The target was a protein from Asaia annotated as containing a cyanophage baseplate Pam3 plug gp18 domain, and the sequence used may represent just one domain of it. Its binding site spanned several β-strands and the neighbouring loops, and the binder was a nanobody (VHH).

Target sequence: MTGIIPLTATPYQTLNIVLDGQNIRLDVQQRRTGVYLNVWLNDVQVVAGALALTDTYIVRAAYLGLPGDFAFIDLQGSDDPDYSGFGTRWFLFYSGA

Starting nanobody: QVQLQESGGGLVQPGGSLRLSCAASGSSISGDTVGWYRQVPGKERELVATIYENGLTNFADSARGRFTISRGNAKNTVYLQMNNLKPEDTAVYYCWSLDFGYEPTRTWGQGTQVTVSS

Predicted starting complex, target first:
């Protein structure tokens, strides 16, 4: 499946979602150096502190058991994401098999 | 690289309708996620409508029930049908496409002006 993960414009948030039949928890954190993601697959952490870069897959590691990957897409330019633009400029997409 | 050309904008009275077109060239967008967002001067851009590669759609609350998004038969054109237009729909409407492959690839067009005024 492909879809937008609905983020709010806040510096910290946690989402519990079902993607391709799997239980996914995402932490999305704004730090001074950028936006960072933590990902759990069925309650097992598979990604810790991945820096989000625009137009770049976050996980990049199919061997971790994830059915797909995430990417922030800047729909107004080519800058890396900032929490203030979630839902308006930077959109987090999930792209599955 | 895909190139996108918007058309169909113009001046329309409140309650009227317009159909925007987003025509792709250079490569196919039939497998892409495609959408529209709009820019009102002095305000943030709003994602209006999205059509995914499997045909599912999503709409902003401001557009739900009044707008529809579809692919043409050849699937290299995407349409935004806008009905019951209101003055607050006045904006530049941009088409964009997103192809997921080895790396995500996005493209957007130059925009088309929609003006809703009596």
């Amino acid at each position: 499946m492909t879809g937008i993960i609905p983020l709010t414009a806040t510096p910290y948030q946690t989402l519990n979602i079902v993607l391709d039949g799997q239980n996914i928890r995402l932490d999305v954190q704004q730090r001074r150096t950028g936006v960072y993601l933590n990902v759990w697959l069925n309650d097992v952490q598979v990604v810790a502190g991945a820096l989000a870069l625009t137009d770049t897959y976050i996980v990049r590691a199919a061997y971790l058991g994830l059915p797909g990957d995430f990417a922030f897409i800047d729909l107004q330019g080519s800058d890396d994401p900032d929490y203030s633009g979630f839902g308006t400029r930077w959109f987090l997409f999930y792209s599955g098999a | 690289q895909v190139q996108l050309q918007e058309s169909g904008g113009g001046l329309v009275q409140p309650g009227g309708s317009l159909r925007l077109s987003c025509a792709a060239s250079g490569s196919s967008i039939s497998g892409d996620t495609v959408g529209w967002y709009r820019q009102v001067p002095g305000k943030e851009r709003e994602l209006v409508a999205t059509i995914y590669e499997n045909g599912l759609t999503n709409f902003a609350d401001s557009a739900r029930g009044r707008f529809t998004i579809s692919r043409g038969n050849a699937k290299n054109t995407v349409y935004l049908q806008m009905n019951n237009l209101k003055p607050e729909d006045t904006a530049v409407y941009y088409c964009w496409s997103l192809d997921f492959g080895y790396e995500p690839t996005r493209t957007w067009g130059q925009g088309t002006q929609v003006t809703v005024s009596s």

Residues are numbered sequentially along each chain, not by an antibody scheme. The target's strands presented T2, G3 and I4, along with hydrophobic I73, F91 and F93, while its loops supplied D55 to Y57 and L75 to G77. At the start, the nanobody's CDR2 lay against the N-terminal strand, CDR3 reached across I73 and F93 to the loops, and framework residues met L75 to G77, T88 and F91.

Every structure and outcome described here came from computational prediction rather than measurement. Each mutant was built on the running best and compared with it.

## Mutant 1: E53N

With E53N in CDR2, the nanobody underperformed the starting design in silico. The glutamate had formed a hydrogen bond with target T2. Asparagine is shorter and uncharged, but the mutant could not be placed reliably on the target, so it was unclear whether that bond had anything to do with the result.

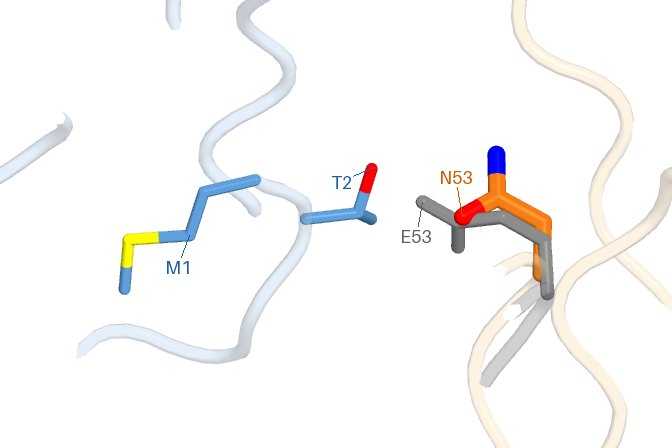
E53N is shown beside target M1 and T2, with the old side chain in gray, the new one in orange and target residues in blue. Dashes in these pictures mark polar contacts in a single prediction; the text goes by what most predictions agree on, which may be fewer bonds.

## Mutant 2: L98V/P104E

The predicted effect of the CDR3 pair L98V/P104E was strongly negative. Binder L98 had rested against target I73 and F93, and P104 against target D55, T56 and Y57. No dependable binding mode emerged for the mutant. A glutamate near target D55 could have caused charge repulsion, although the two changes were not tested separately.

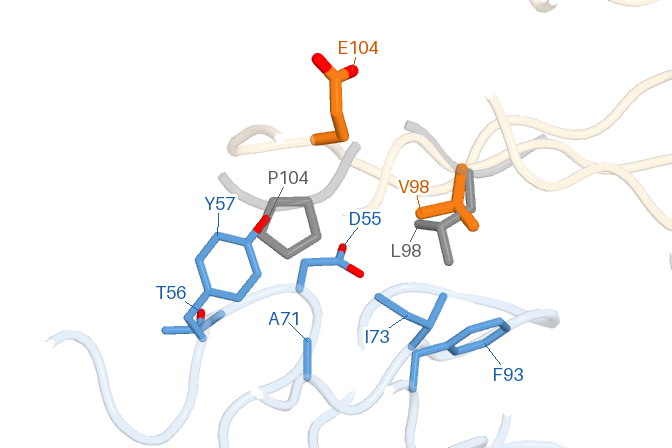
P104E and L98V are shown with the mutant laid onto the earlier design's pose, near target D55, T56, Y57, I73 and F93.

## Mutant 3: T33F/E53Q/F100L

The modelled interface deteriorated with T33F/E53Q/F100L, one change in each CDR. Binder T33 had only grazed target T2 and F93, E53 had hydrogen-bonded to T2, and F100 had nestled among target T2, Y57, F93 and S95. The mutant thus added a ring at a marginal contact and removed one from an extensive contact, but its placement was too uncertain to show which change mattered.

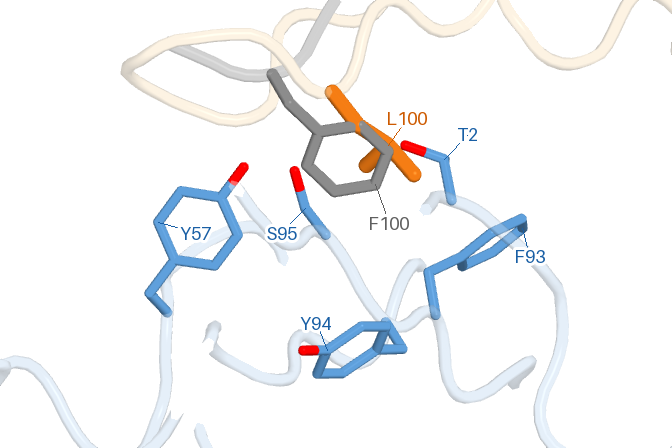
F100L is shown among target T2, Y57, F93 and S95.

## Mutant 4: R106K

R106K, in CDR3, outperformed the starting design in silico and became the running best. The arginine had made a salt bridge with target D55 and hydrogen bonds to the backbone of target D74 and G77. Lysine kept all of these while giving up close packing against target I73 and D74. Its ammonium group suited a site formed by a carboxylate and backbone carbonyls, though the contacts did not explain its advantage over arginine.

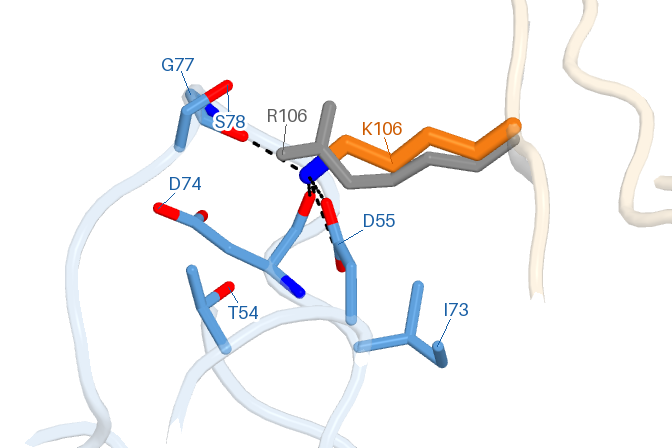
R106K is shown with target D55, I73, D74 and G77.

## Mutant 5: Y52D/Y102L

Y52D/Y102L had a negative predicted effect. In CDR2, Y52 had lain against target T2 and G3, whereas aspartate scarcely reached T2. In CDR3, position 102 only brushed target Y57 with either side chain. Binder E103 gained a hydrogen bond to target T56, and framework W108 lost its contact with target G77. Removing the broad ring from the N-terminal strand seemed the likelier cause, but it was not isolated.

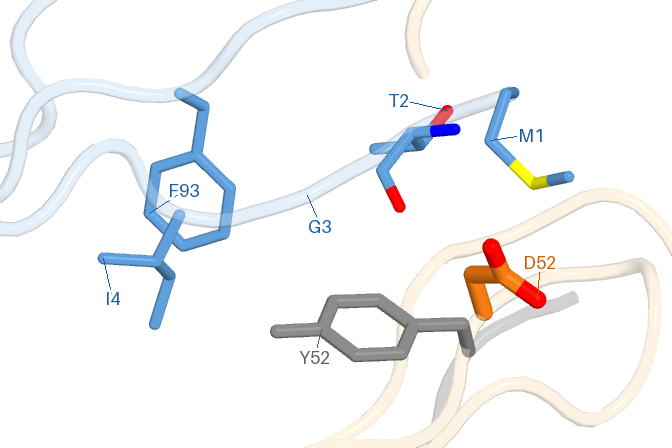
Y52D is shown beside target T2, G3, I4 and F93.

## Mutant 6: F100Y/Y102F

The modelled interface deteriorated sharply with the CDR3 changes F100Y/Y102F. The nanobody shifted: Y100 retained target T2 and F93 but exchanged Y57 and S95 for G3 and I4, and F102 made no consistent contact. Binder R45, L47 and Y52 lost their packing against target Q76, F91 and T2 respectively, while binder T33 and Y37 gained contacts. The added hydroxyl at position 100 may have been hard to accommodate in the original pose, although Y102F could also have contributed.

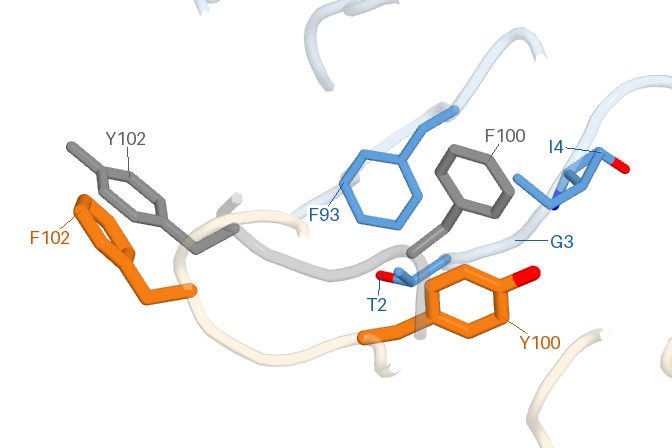
F100Y and Y102F are shown with the old binder laid onto the new pose, alongside target T2, G3, I4 and F93.

## Mutant 7: N54D/L98V

With N54D/L98V the modelled interface improved, and both changes were carried forward. Position 54, in CDR2, had no persistent contact before or after. In CDR3, the smaller valine kept target I73 but no longer reached F93, and binder K106 now settled against target I73 and D74. A shorter side chain may have let CDR3 seat differently, though the credit could not be divided. Valine's acceptance here also pointed to P104E as the main problem in mutant 2.

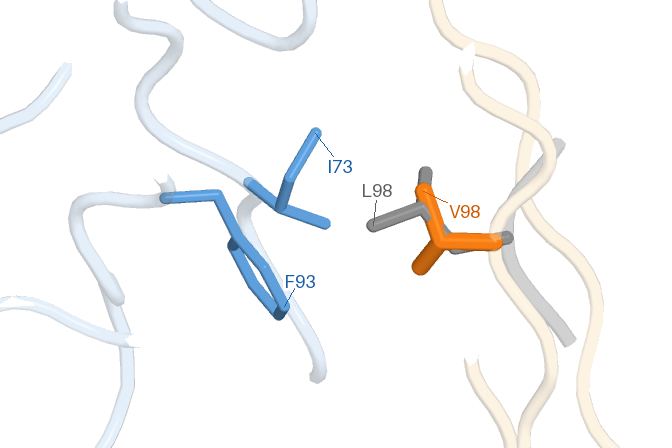
L98V is shown next to target I73 and F93.

## Mutant 8: Y52Q

The single CDR2 change Y52Q underperformed in silico by a wide margin. In the running best, Y52 covered target T2 and G3 and now also hydrogen-bonded to the backbone of I4. Glutamine replaced these contacts with a hydrogen bond to the backbone of G3. In the framework, W108 lost target Q76 and G77, while R45 gained a bond to the backbone of target L75. A flexible amide apparently could not stand in for tyrosine's flat ring and precisely placed hydroxyl.

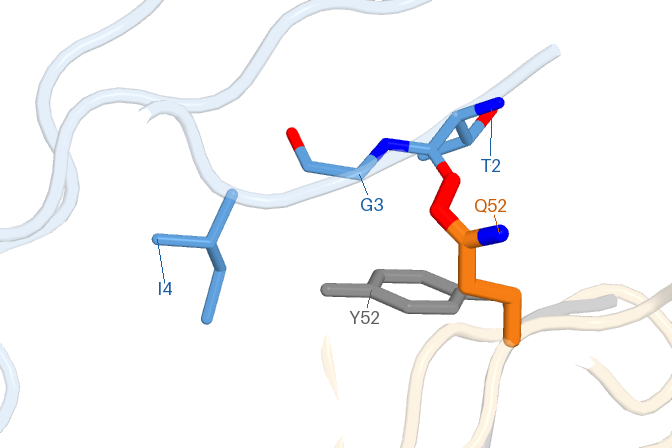
Y52Q is shown along target T2, G3 and I4.

## Mutant 9: G101R/P104Y

For G101R/P104Y, both in CDR3, the predicted effect was strongly negative. The backbone of binder G101 had hydrogen-bonded to target Y57, and P104 had sat against target D55 to Y57. The mutant had no trustworthy pose. Glycine allows backbone angles that other residues disfavor and proline restricts them, so two bulky replacements may have reshaped or crowded the loop.

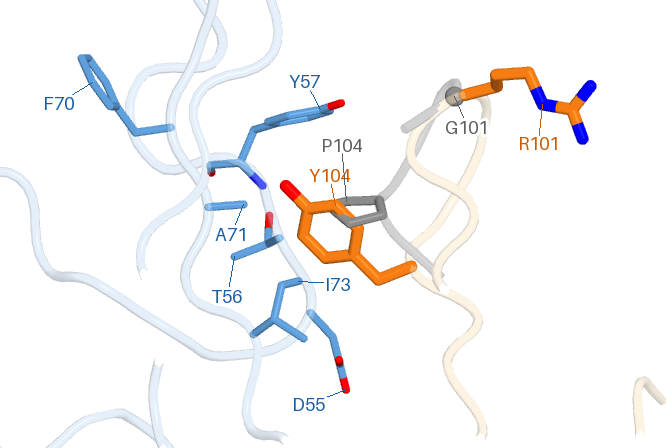
P104Y and G101R are shown near target D55, T56, Y57, A71 and I73.

## Mutant 10: Y52F/E53L/Y102F

Y52F/E53L/Y102F underperformed the running best in silico. Binder F52 lay against target T2, G3 and I4 but, lacking a hydroxyl, could not bond to the I4 backbone. Binder L53 likewise gave up the hydrogen bond to target T2, and position 102 remained at the fringe of target Y57. Framework R45 gained a bond to the target's L75 backbone. The result was consistent with a role for the Y52 hydroxyl, without isolating it.

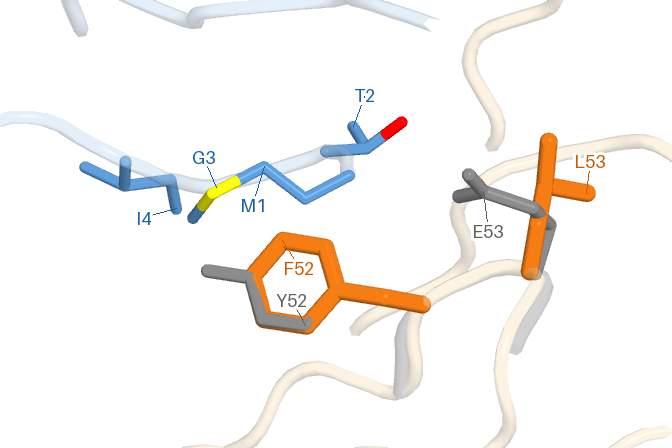
Y52F and E53L are shown beside target M1, T2, G3 and I4.

## Mutant 11: Y52P/P104Y

The modelled interface deteriorated greatly with Y52P/P104Y. In CDR2, proline retained only target T2. In CDR3, Y104 left target Y57, kept D55 and T56, reached A71 and I73, and hydrogen-bonded to the backbone of F72. Binder R45 and F100 also gained contacts, but E53 lost its bond to target T2, E103 its salt bridge with target R60, and K106 its packing against target D55. There was evidently room for a larger residue at 104 in this model, and losing Y52 was a plausible cause of the decline.

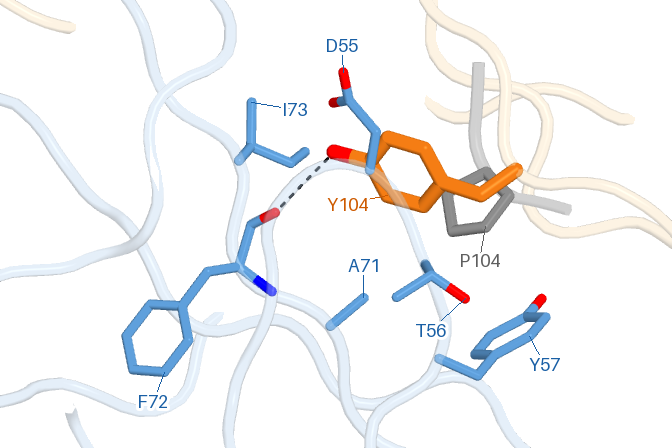
P104Y is shown among target D55, T56, Y57, A71, F72 and I73.

## Mutant 12: T50I/D99N/P104I

The predicted effect of T50I/D99N/P104I was positive, and this mutant became the running best. In CDR2, T50 had only skimmed target I4, whereas isoleucine pressed against both I4 and F93. In CDR3, I104 kept proline's contacts with target D55 to Y57 and added I73. Position 99 had no lasting contact in either form.

Nearby, binder Y52 gained target F93 as W96 lost it. Binder F100 traded packing against target Y57 for a backbone hydrogen bond to it and also reached I73, while binder E103 lost its salt bridge with target R60. Fuller coverage of the hydrophobic strands was a reasonable explanation for the gain, but no single change could be credited.

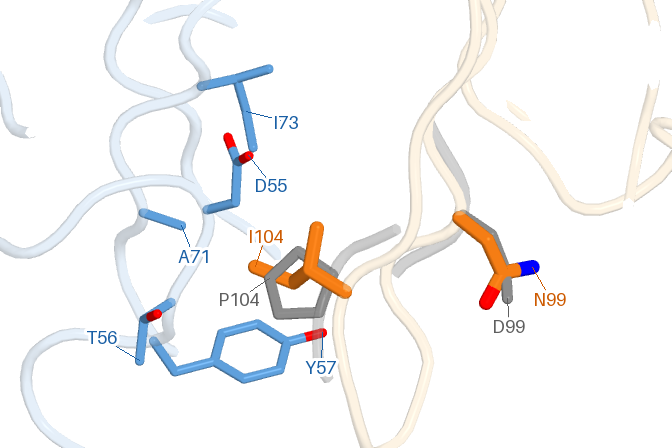
P104I and D99N are shown with target D55, T56, Y57 and I73.

## Mutant 13: T33S/F100L

T33S/F100L underperformed in silico. In CDR1, serine was as marginal to target T2 and F93 as threonine had been. In CDR3, L100 kept the backbone hydrogen bond to target Y57 and the contacts with F93 and S95, but lost T2 and I73. Target F93 also regained binder W96 and lost binder Y52. Leucine probably spanned this surface less well than phenylalanine, in keeping with mutant 3, though neither mutant tested it alone.

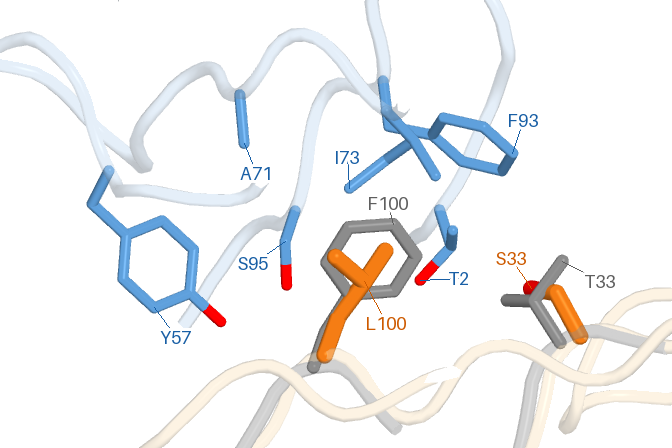
F100L and T33S are shown with target T2, Y57, I73, F93 and S95.

## Mutant 14: E53K/E103R

The double charge reversal E53K/E103R had an essentially neutral predicted effect and was not kept. In CDR2, K53 lost the hydrogen bond to target T2 and found no regular partner. In CDR3, position 103 had no stable contact with either charge. Neither glutamate appeared necessary in this design.

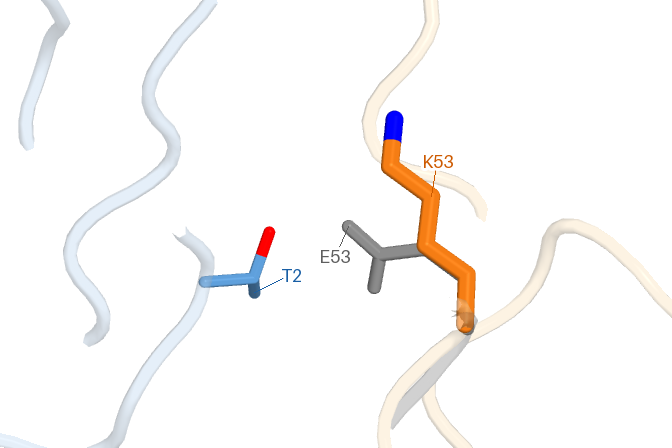
E53K is shown beside target T2.

## Mutant 15: T33K/Y52V/I104E

With T33K/Y52V/I104E, the modelled interface deteriorated severely. Binder T33 had been peripheral, but Y52 had engaged target T2 to I4 and F93, and I104 had covered target D55 to Y57 and I73. No reliable complex was obtained. Both the missing ring at 52 and an acid near target D55 echoed earlier setbacks, and either could have been responsible.

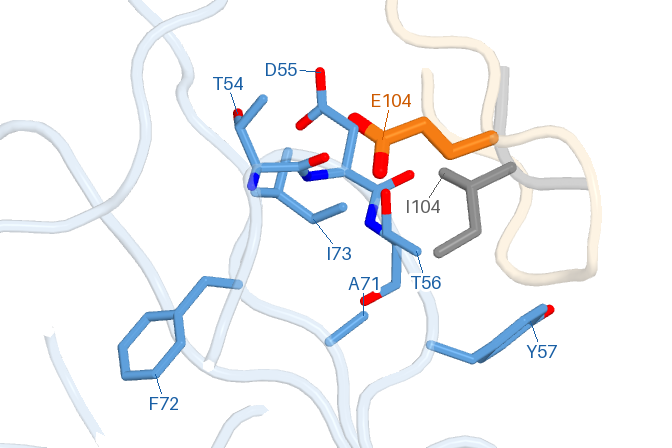
I104E is shown with the mutant laid onto the earlier design's pose, near target D55, T56, Y57 and I73.

## Mutant 16: E53K

On its own, E53K performed about as well as the running best in silico, and glutamate was retained. The hydrogen bond to target T2 again disappeared without replacement. That bond therefore seemed to contribute little, perhaps because water can satisfy such polar groups equally well. Its loss was also a doubtful explanation for mutant 1, although that mutant had a different background.

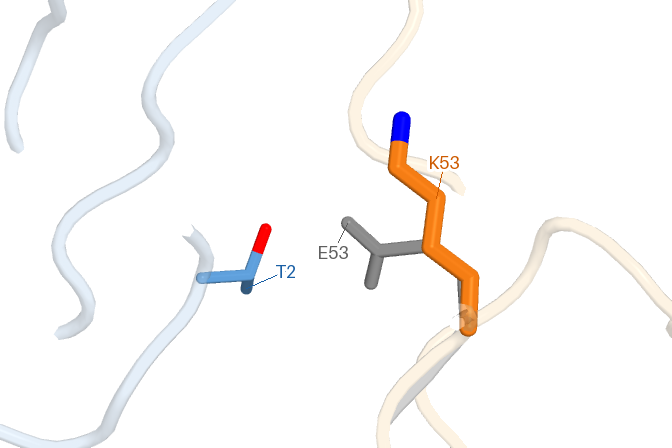
The single change E53K is shown with target T2.

## Mutant 17: Y52L/I104K/K106N

Y52L/I104K/K106N had a strongly negative predicted effect. The mutant's position on the target was unresolved, so only the former contacts offered clues. Leucine lacked the ring and hydroxyl that Y52 had presented to the target's N-terminal strand. Lysine put a charge where I104 had met hydrophobic target I73, and neutral asparagine could not reproduce the salt bridge from K106 to target D55. Any of these might have contributed.

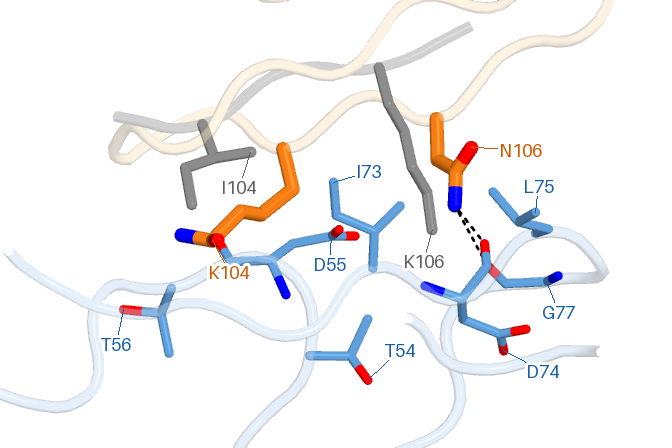
K106N and I104K are shown near target D55, T56, I73, D74 and G77.

## Mutant 18: G31N

G31N, in CDR1, left the modelled interface about as good as before and was not carried forward. Neither glycine nor asparagine made sustained contact with the target, which probably explained why adding a side chain mattered so little.

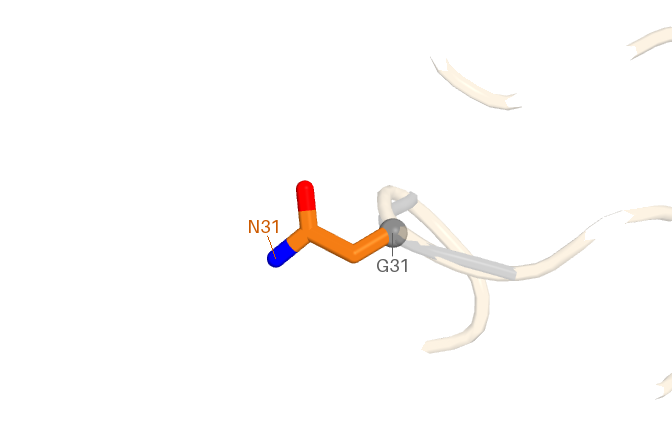
G31N is shown with no target residue close enough to be drawn.

## Mutant 19: Y52W

The CDR2 change Y52W greatly underperformed in silico. Tryptophan still lay against target T2, G3, I4 and F93, but the hydrogen bond to the I4 backbone was gone. Binder I50 also lost target F93, while framework R45 gained a bond to the target's L75 backbone. Aromatic character alone was apparently insufficient: the larger indole did not reproduce tyrosine's hydrogen bond and may have disturbed its neighbour.

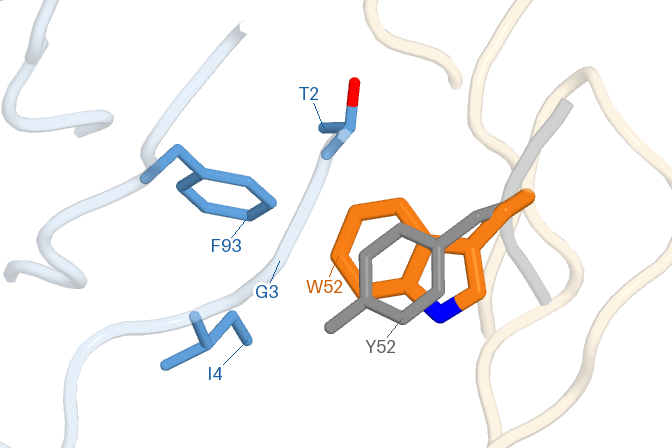
Y52W is shown against target T2, G3, I4 and F93.

## The final design and what the predictions favored

The overall best was mutant 12, which carried T50I/N54D/L98V/D99N/P104I/R106K relative to the start. It far outperformed the starting nanobody in silico, and its interface was predicted with confidence.

Final nanobody: QVQLQESGGGLVQPGGSLRLSCAASGSSISGDTVGWYRQVPGKERELVAIIYEDGLTNFADSARGRFTISRGNAKNTVYLQMNNLKPEDTAVYYCWSVNFGYEITKTWGQGTQVTVSS

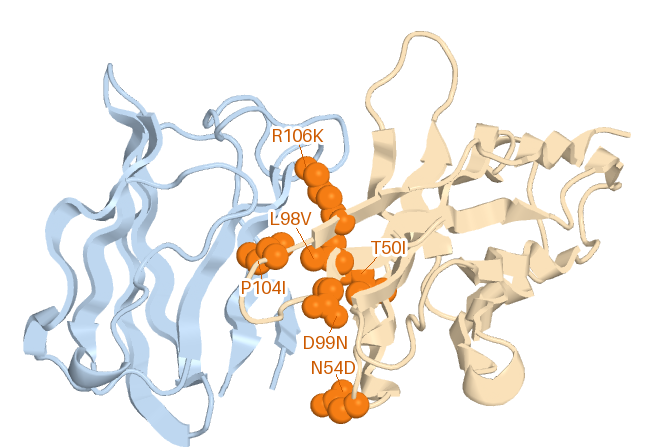
The whole final complex is shown with the target in pale blue, the binder in pale orange and the side chains that differ from the start as orange spheres.

The predictions favored a binder that covered target I4, I73 and F93 with hydrophobic side chains. Isoleucine at binder positions 50 and 104 and valine at 98 served this role, though each arrived together with other changes. Phenylalanine at 100 spanned the site from target T2 to I73, and tyrosine at 52 combined a ring against the N-terminal strand with a hydrogen bond to the backbone of target I4.

Around this patch, the models preferred lysine to arginine at binder position 106, where it met target D55 and the backbone of D74 and G77. The backbone of binder F100 and G101 held target Y57. Binder Y37, R45, W96 and W108 enclosed the target's L75 to G77 loop, while E44 and L47 met target T88 and F91.

The clearest thing to avoid was replacing binder Y52, since every mutant that did so fared worse in silico. Mutants with a charge at 104, or with F100 or G101 replaced, also fared worse, as did the one lacking a positive charge at 106, although all of these involved combined changes. The predictions were more permissive at the margins, accepting asparagine at 31, lysine at 53 and arginine at 103 without evident gain or loss.